# Fitting a nanobody to a bacterial tRNA methyltransferase

The target is a tRNA methyltransferase from the Bacillaceae, or possibly one domain of it. The site is a largely helical, hydrophobic surface where the first residues of the chain lie close to the last. The binder is a 124-residue nanobody, with framework residues and three loops, CDR1 to CDR3, facing that surface.

Target sequence: MKLFETIINMKLNRITTSELLSFSRQQGITLSNTEADHIVALLKGKSVNIFEQTERAKLLVQIEKIIGSERAKHIEQLFYSLTGN

Starting nanobody: QVQLQESGGGLVQAGESLRLSCAASGGVSRTYPMGWFRQAPGKEREFVASIFELIGLTYAMDFVKGRFTISRDNSKNTLYLQMNSLKPEDTAVYYCAAVRLGPEGEEFVEEYYWGQGTQVTVSS

The predicted pose of the binder on its target:
């Protein structure tokens, strides 16, 4: 079992709109409340494993539909920064 | 080389407090989750608490919630564990860890870097 991957995935599974808005502001990504609500709906209760390539790719496609390709690419770059790329 | 050096352990009475420090060097960045583990005599090393500063995430095991607070000073590259209301069952060697989350081929791995440990002894 990978402890830190598990902790991160658990956080995403319980994420709230206010938490997502706070994190996005810290990372320089502006989200509307509506956009954040829609992204939370992709994560909360869905048990997404962002460290699995297929699940991550599907999530990013869905996020792109909500916020556009520029901000979705920024999120993808943050994931690579998180994983030491 | 990543190097971690714990300090702040010692002998204290039950109910007292200690603050552990872990100085990190050798390329530990904000993208490394960091944490505290402990190992009591005759037991396996167990996770205590972690901080992932990049995403503002802290997590602590239930057996220390409300008593222990993890924090990180990025300007000094130092991890802290504030341990309040100590109990004899908190007696252990406390280890600092930094974890690189990175791809190794098609999978992600957790690469652990450990300190040498600092002894905490809580007498009744």
């Amino acid at each position: 079992m990978k402890l830190f991957e598990t902790i991160i995935n658990m956080k995403l599974n319980r994420i709230t709109t206010s938490e997502l808005l706070s994190f996005s502001r810290q990372q320089g990504i502006t989200l509307s409340n509506t956009e954040a609500d829609h992204i939370v709906a992709l994560l909360k209760g869905k048990s997404v494993n962002i460290f699995e390539q297929t699940e991550r790719a599907k999530l990013l496609v869905q996020i792109e539909k909500i916020i556009g390709s520029e901000r979705a690419k920024h999120i993808e770059q943050l994931f690579y920064s998180l994983t030491g790329n | 080389q990543v190097q971690l050096q714990e300090s702040g352990g010692g002998l204290v009475q039950a109910g007292e407090s200690l603050r552990l420090s872990c100085a990190a060097s050798g390329g530990v960045s904000r993208t490394y989750p960091m944490g505290w583990f402990r190992q009591a005599p005759g037991k396996e090393r167990e996770f205590v608490a972690s901080i992932f500063e990049l995403i503002g995430l802290t997590y602590a095991m239930d057996f220390v919630k409300g008593r222990f607070t993890i924090s990180r000073d990025n300007s000094k590259n130092t991890l802290y564990l504030q341990m309040n209301s100590l109990k004899p069952e908190d007696t252990a060697v406390y280890y600092c860890a930094a974890v690189r989350l990175g791809p190794e081929g098609e999978e992600f791995v957790e690469e652990y870097y450990w300190g040498q440990g600092t002894q905490v002894t809580v007498s009744s």

Residues are numbered sequentially along each chain, without an antibody numbering scheme. All structures and changes in binding here are computed, not measured. Each step modifies the working design, meaning the best one so far.

## The binder's CDR1 and central CDR3

Step 1 makes three changes: serine in place of Thr31, phenylalanine in place of Leu101 and threonine in place of Glu106. If tested, this variant should come out ahead of the starting design. Leu101, in CDR3, only grazes the target, whereas the new ring settles against target Phe4, Glu5, Ile8, Phe51 and Leu82. Ser31, in CDR1, makes faint contact near the end of the target chain, and Thr106 makes none consistently. Filling a mostly hydrophobic space is a plausible source of the gain, but the three changes arrive together and none can claim it alone. All are carried forward.

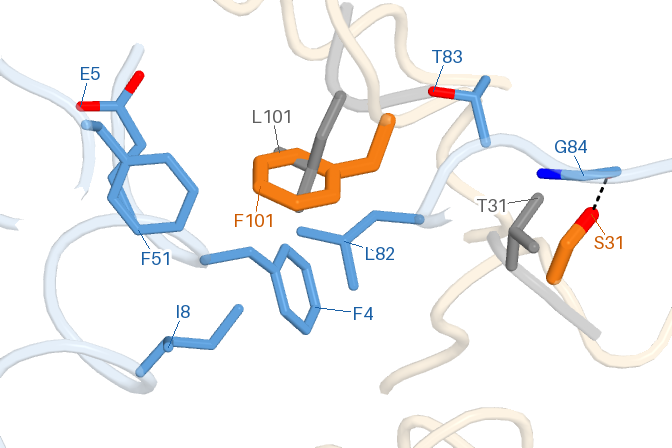
Phenylalanine in place of Leu101 and serine in place of Thr31, with old side chains gray, new ones orange and target residues, including Phe4, Ile8, Phe51 and Leu82, blue. Throughout, dashed lines are the polar contacts of just the one model drawn; only those that persist from model to model count as bonds in the text.

Step 2 puts arginine in place of Gly102 in CDR3, and the predicted result is enhanced binding. The glycine brushes target Thr83, while the arginine has no lasting contact. Elsewhere, binder Ser31, Phe37 and Leu54 pick up target Ser81, Phe4 and Gln27, respectively. Replacing a flexible glycine may steady the loop, though the contacts offer no direct explanation. Arg102 joins the working design.

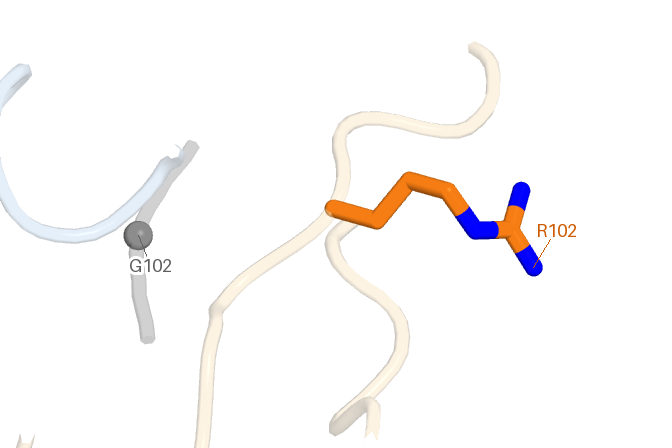
Arginine in place of Gly102, with the old binder overlaid on the new pose and no target residue near enough to draw.

## Along the target's first helix

Step 3, methionine in place of Leu57 in CDR2, probably gives an equally good binder. Leucine rests against target Ile7, Ile8 and Lys11, and methionine keeps Ile7 and Lys11. Either hydrophobic side chain seems adequate here, and Leu57 stays.

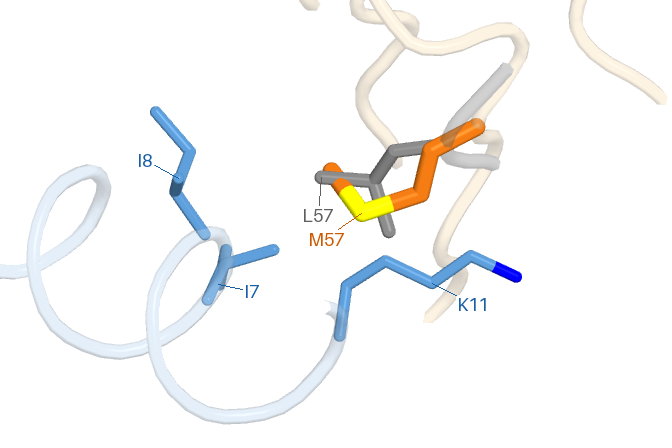
Methionine in place of Leu57, beside target Ile7, Ile8 and Lys11.

Step 4 puts tryptophan in place of Glu110 in CDR3, and the binder is expected to fall far short of the working design. The glutamate lies against target Lys2, Leu3 and Phe4 and hydrogen-bonds to the backbone of Leu3, Phe4 and Glu5. Backbone NH groups at the start of a helix lack partners within it, so a carboxylate is a natural cap. Tryptophan touches target Phe4, Glu5 and Phe51 and hydrogen-bonds to Glu5, but loses the backbone bonds, which likely explains the drop. Glu110 is kept.

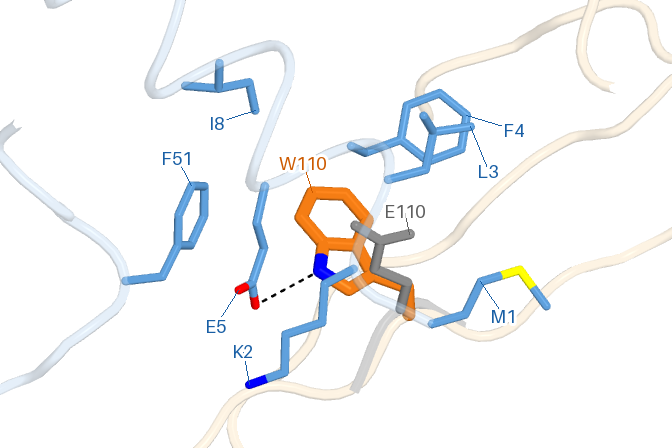
Tryptophan in place of Glu110, with target Met1 through Glu5, Ile8 and Phe51.

## The rim under CDR2 and CDR1

In step 5, with phenylalanine in place of Ile55 in CDR2, the modelled binder holds on about as tightly as the working design. Both side chains meet target Phe23, and the ring trades target Lys11 for Ile8. Binder Leu54 gains contacts while Leu57 loses target Ile7, so the extra bulk appears to redistribute the packing without improving it. Ile55 remains.

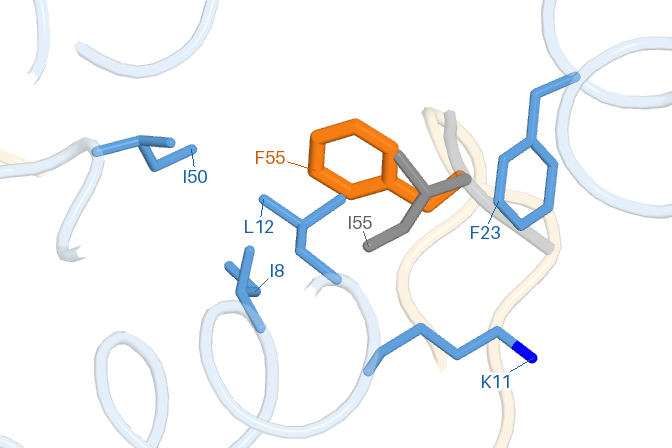
Phenylalanine in place of Ile55, among target Ile8, Lys11, Leu12, Phe23 and Ile50.

Step 6, tryptophan in place of Tyr32 in CDR1, should come out level with the working design. Tyrosine lies against target Gly84, and the larger ring also reaches Asn85. These residues end the chain and probably offer little hydrophobic surface to bury. The change is not adopted.

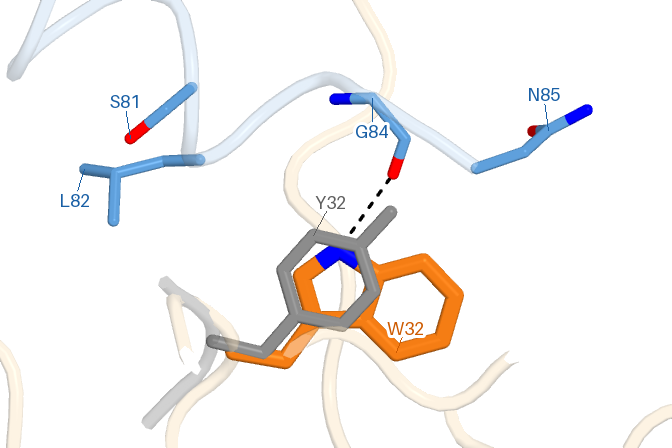
Tryptophan in place of Tyr32, near target Ser81, Leu82, Gly84 and Asn85.

## CDR3 around target Phe4 and Phe51

Step 7 introduces serine in place of Glu110, and a large impairment of binding is predicted. Serine hydrogen-bonds to target Glu5 and the backbone of Met1, but gives up the glutamate's packing and its bonds to the backbone of Leu3 through Glu5. A small polar residue and a large aromatic one have now both lost that cap, suggesting that the glutamate's reach and carboxylate are what count. Glu110 stays.

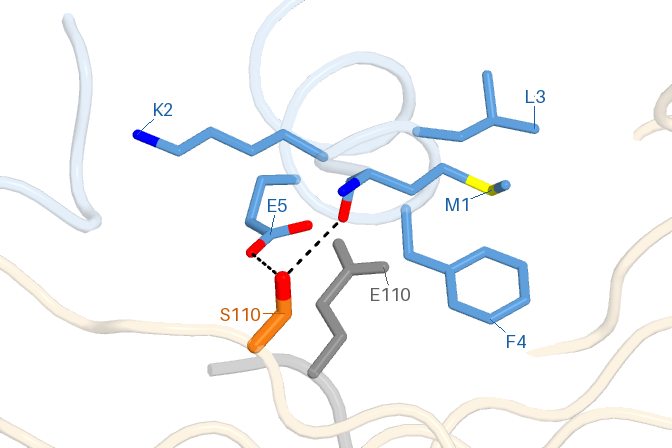
Serine in place of Glu110, facing target Met1 through Glu5.

Step 8, serine in place of Tyr112 in CDR3, probably makes a much weaker binder. The tyrosine leans on target Phe4, while serine has no stable contact with the target. New contacts from binder Phe101, Pro103 and Thr106 apparently cannot make up for the missing ring and for losses in CDR1 and CDR2. Tyr112 is retained.

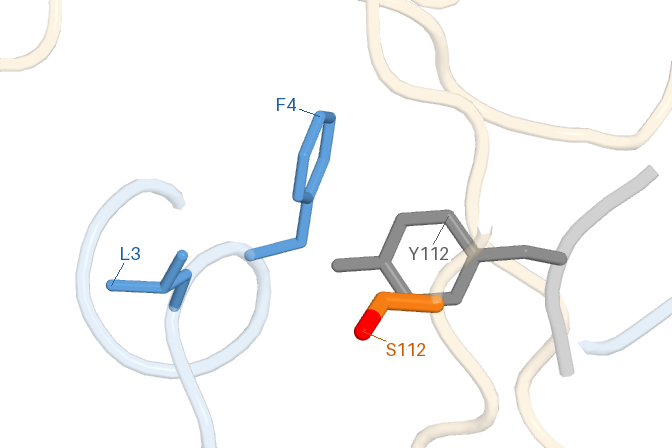
Serine in place of Tyr112, near target Leu3 and Phe4.

Step 9 restores glutamate in place of Thr106, and predicted binding tracks the working design closely. In this comparison, threonine skims target Phe51 and Gln53, and glutamate skims only Phe51. This reversal suggests that position 106 contributed little in step 1. Thr106 stays.

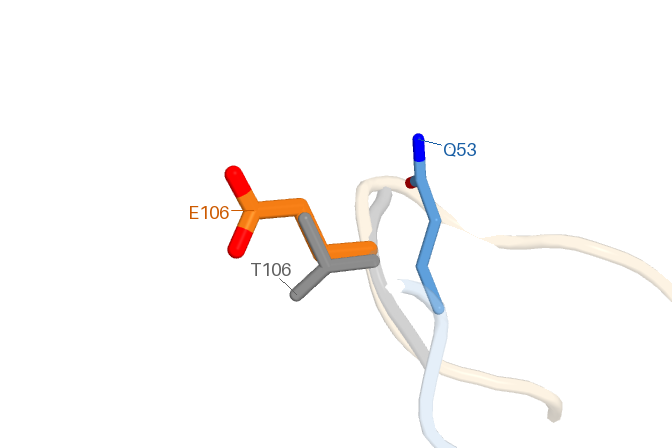
Glutamate in place of Thr106, near target Gln53.

In step 10, with asparagine in place of Tyr112, the binder is expected to grip more loosely than the working design. The ring's contact with target Phe4 gives way to glancing contacts with Met1, Leu3 and Phe4. The pose shifts, and binder Phe47 loses target Leu3. As with serine, a smaller polar side chain seems a poor cover for this hydrophobic patch, so the tyrosine remains.

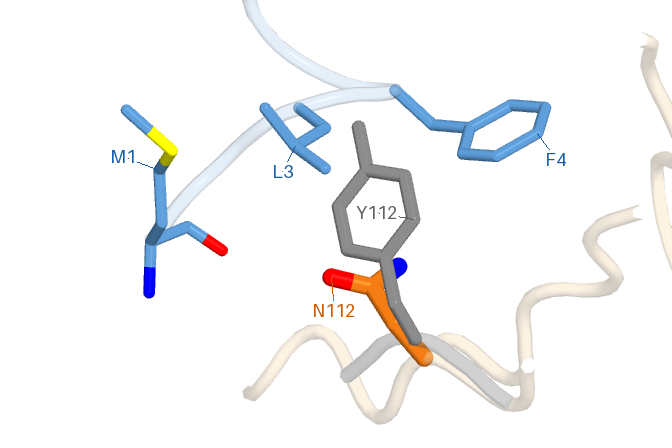
Asparagine in place of Tyr112, with the old binder overlaid on the new pose, beside target Met1, Leu3 and Phe4.

Step 11, tyrosine in place of Phe101, should finish far behind the working design. Both residues contact target Phe51 and Leu82 and form a backbone-to-backbone hydrogen bond with Leu82. Tyrosine adds a hydrogen bond to the backbone of target Glu5, but no longer nestles against Phe4, Glu5 or Ile8. Accommodating the hydroxyl likely pulls the ring out of its hydrophobic seat, a cost the new bond does not repay. Phe101 is kept.

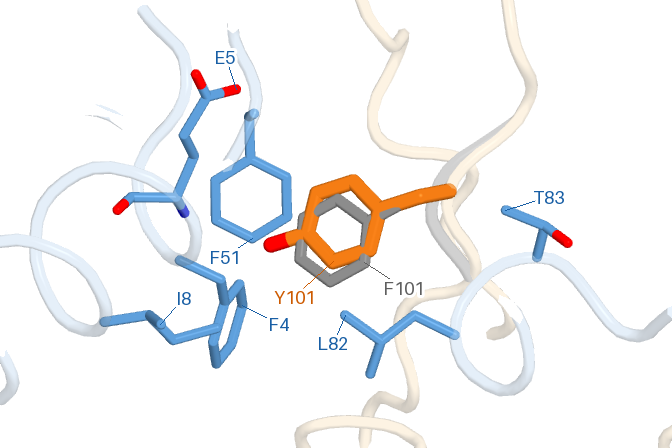
Tyrosine in place of Phe101, surrounded by target Phe4, Glu5, Ile8, Phe51, Leu82 and Thr83.

## CDR3 near target Arg56 and Phe51

Step 12 puts tyrosine in place of Pro103, and the computed effect is stronger binding. Proline contacts only target Thr83. Tyrosine keeps that contact, adds target Phe79, and hydrogen-bonds to Arg56 and the backbone of Phe51. This spot seems to suit both parts of the side chain, with surface for the ring and polar partners for the hydroxyl. Tyr103 enters the working design.

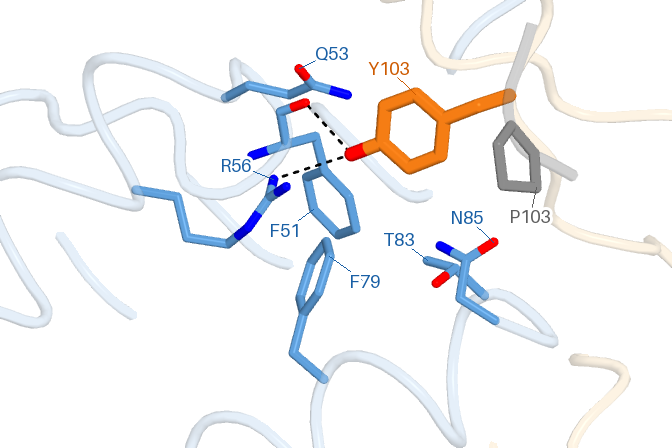
Tyrosine in place of Pro103, with target Phe51, Gln53, Arg56, Phe79, Thr83 and Asn85.

Step 13, tyrosine in place of Phe108, probably yields a weaker binder than the working design. Both rings sit against target Glu5 and Phe51, and tyrosine also reaches Lys2. The contacts do not explain the decline, although the hydroxyl gains no hydrogen bond to offset any loss of surrounding water. Phe108 stays.

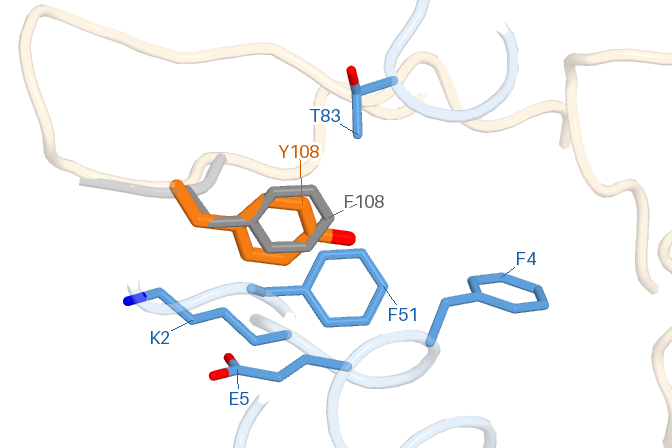
Tyrosine in place of Phe108, near target Lys2, Phe4, Glu5, Phe51 and Thr83.

## The loops over the target's last helix and Phe4

Step 14 brings tyrosine in place of Ser31, and the binder is predicted to underperform the working design. Serine lightly touches target Ser81 and Leu82, while tyrosine presses against Ser81. Despite some gains elsewhere, binder Leu54 loses target Leu82, Phe101 loses Thr83, and Tyr103 loses its bond to the Phe51 backbone. Bulk at this edge may disturb more useful contacts, and Ser31 is retained.

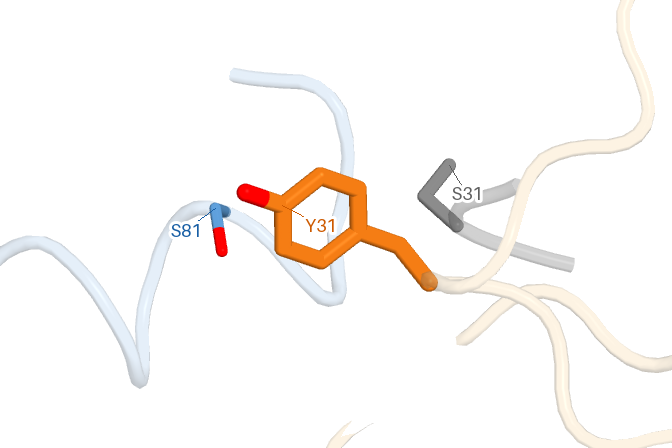
Tyrosine in place of Ser31, next to target Ser81.

Step 15 combines glutamate in place of Ser31, glycine in place of Leu54 and phenylalanine in place of Tyr103. The modelled binder holds on far more loosely than the working design. Glu31 only grazes target Ser81. Gly54, in CDR2, gives up the leucine's contacts with target Ser81 and Leu82 and merely brushes Gln27. Phe103 loses the tyrosine's hydrogen bonds and trades target Phe79 and Thr83 for Asn85. Lost packing and lost hydrogen bonds could both matter, but their shares cannot be separated. None of the changes is kept.

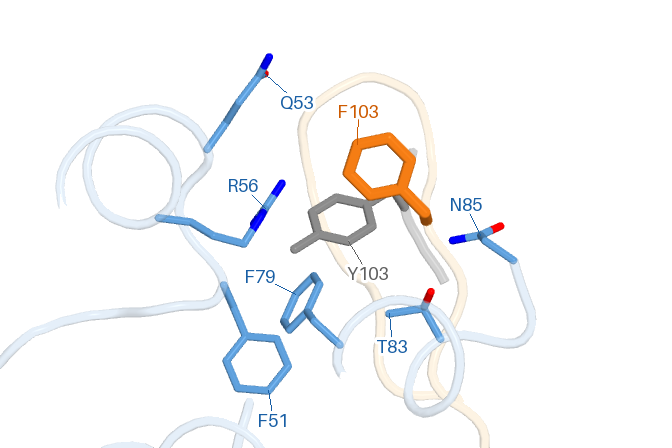
Phenylalanine in place of Tyr103, with target Phe51, Gln53, Arg56, Phe79, Thr83 and Asn85.

Step 16, valine in place of Pro33 in CDR1, should come out behind the working design. Both residues touch target Phe4. Binder Phe37 and Phe47 gain contact with it too, but Ile55 loses target Ile8 and Phe23, and Phe101 loses Thr83. Proline's rigidity may help position the surrounding loops, though the local contact does not settle the question. Pro33 stays.

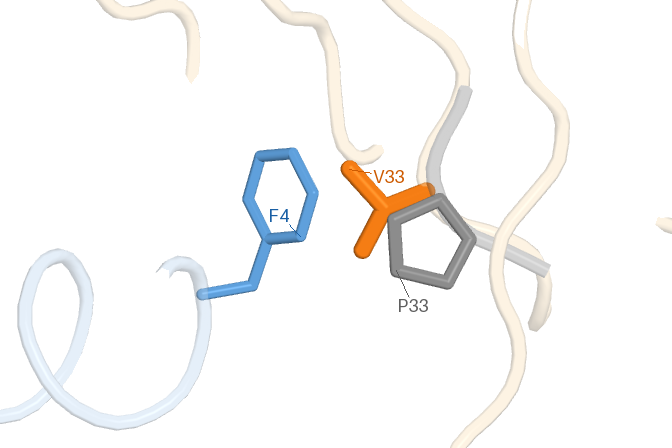
Valine in place of Pro33, against target Phe4.

## What this target wants from a binder

The best design overall comes from step 12 and is predicted, with a confidently modelled interface, to bind far better than the starting nanobody. Its changes are Ser31, Phe101, Arg102, Tyr103 and Thr106.

Final nanobody: QVQLQESGGGLVQAGESLRLSCAASGGVSRSYPMGWFRQAPGKEREFVASIFELIGLTYAMDFVKGRFTISRDNSKNTLYLQMNSLKPEDTAVYYCAAVRFRYEGTEFVEEYYWGQGTQVTVSS

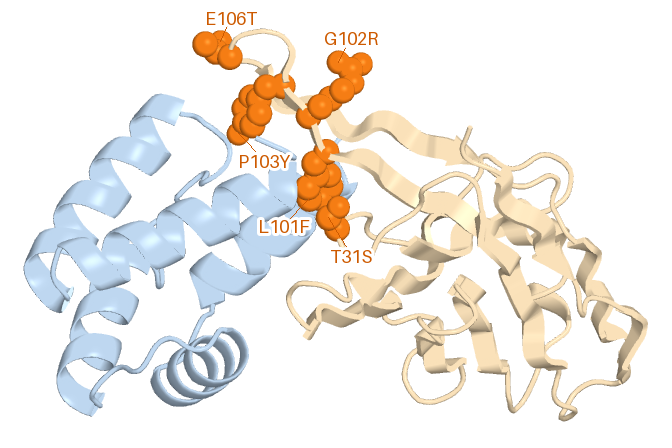
The whole final complex, with the target pale blue, the binder pale orange and side chains that differ from the start as orange spheres.

The predictions favor a hydrophobic center with precisely placed polar groups around it. Binder position 101 wants phenylalanine against target Phe4, Ile8 and Leu82. Position 110 wants glutamate to bond with the backbone of target Leu3 through Glu5. Position 103 favors tyrosine, reaching target Arg56 and the Phe51 backbone, and position 112 favors its aromatic ring near target Met1 and Phe4.

Pro33 and Phe108 are also preferred in the binder, as are a small residue at 31 and, without a direct contact to explain it, arginine at 102. Binder positions 32, 55, 57 and 106 tolerate the alternatives tried. The predictions argue against adding a hydroxyl to Phe101 or Phe108, putting small polar residues at 112, crowding position 31, or trading the backbone bonds of Glu110 for other contacts.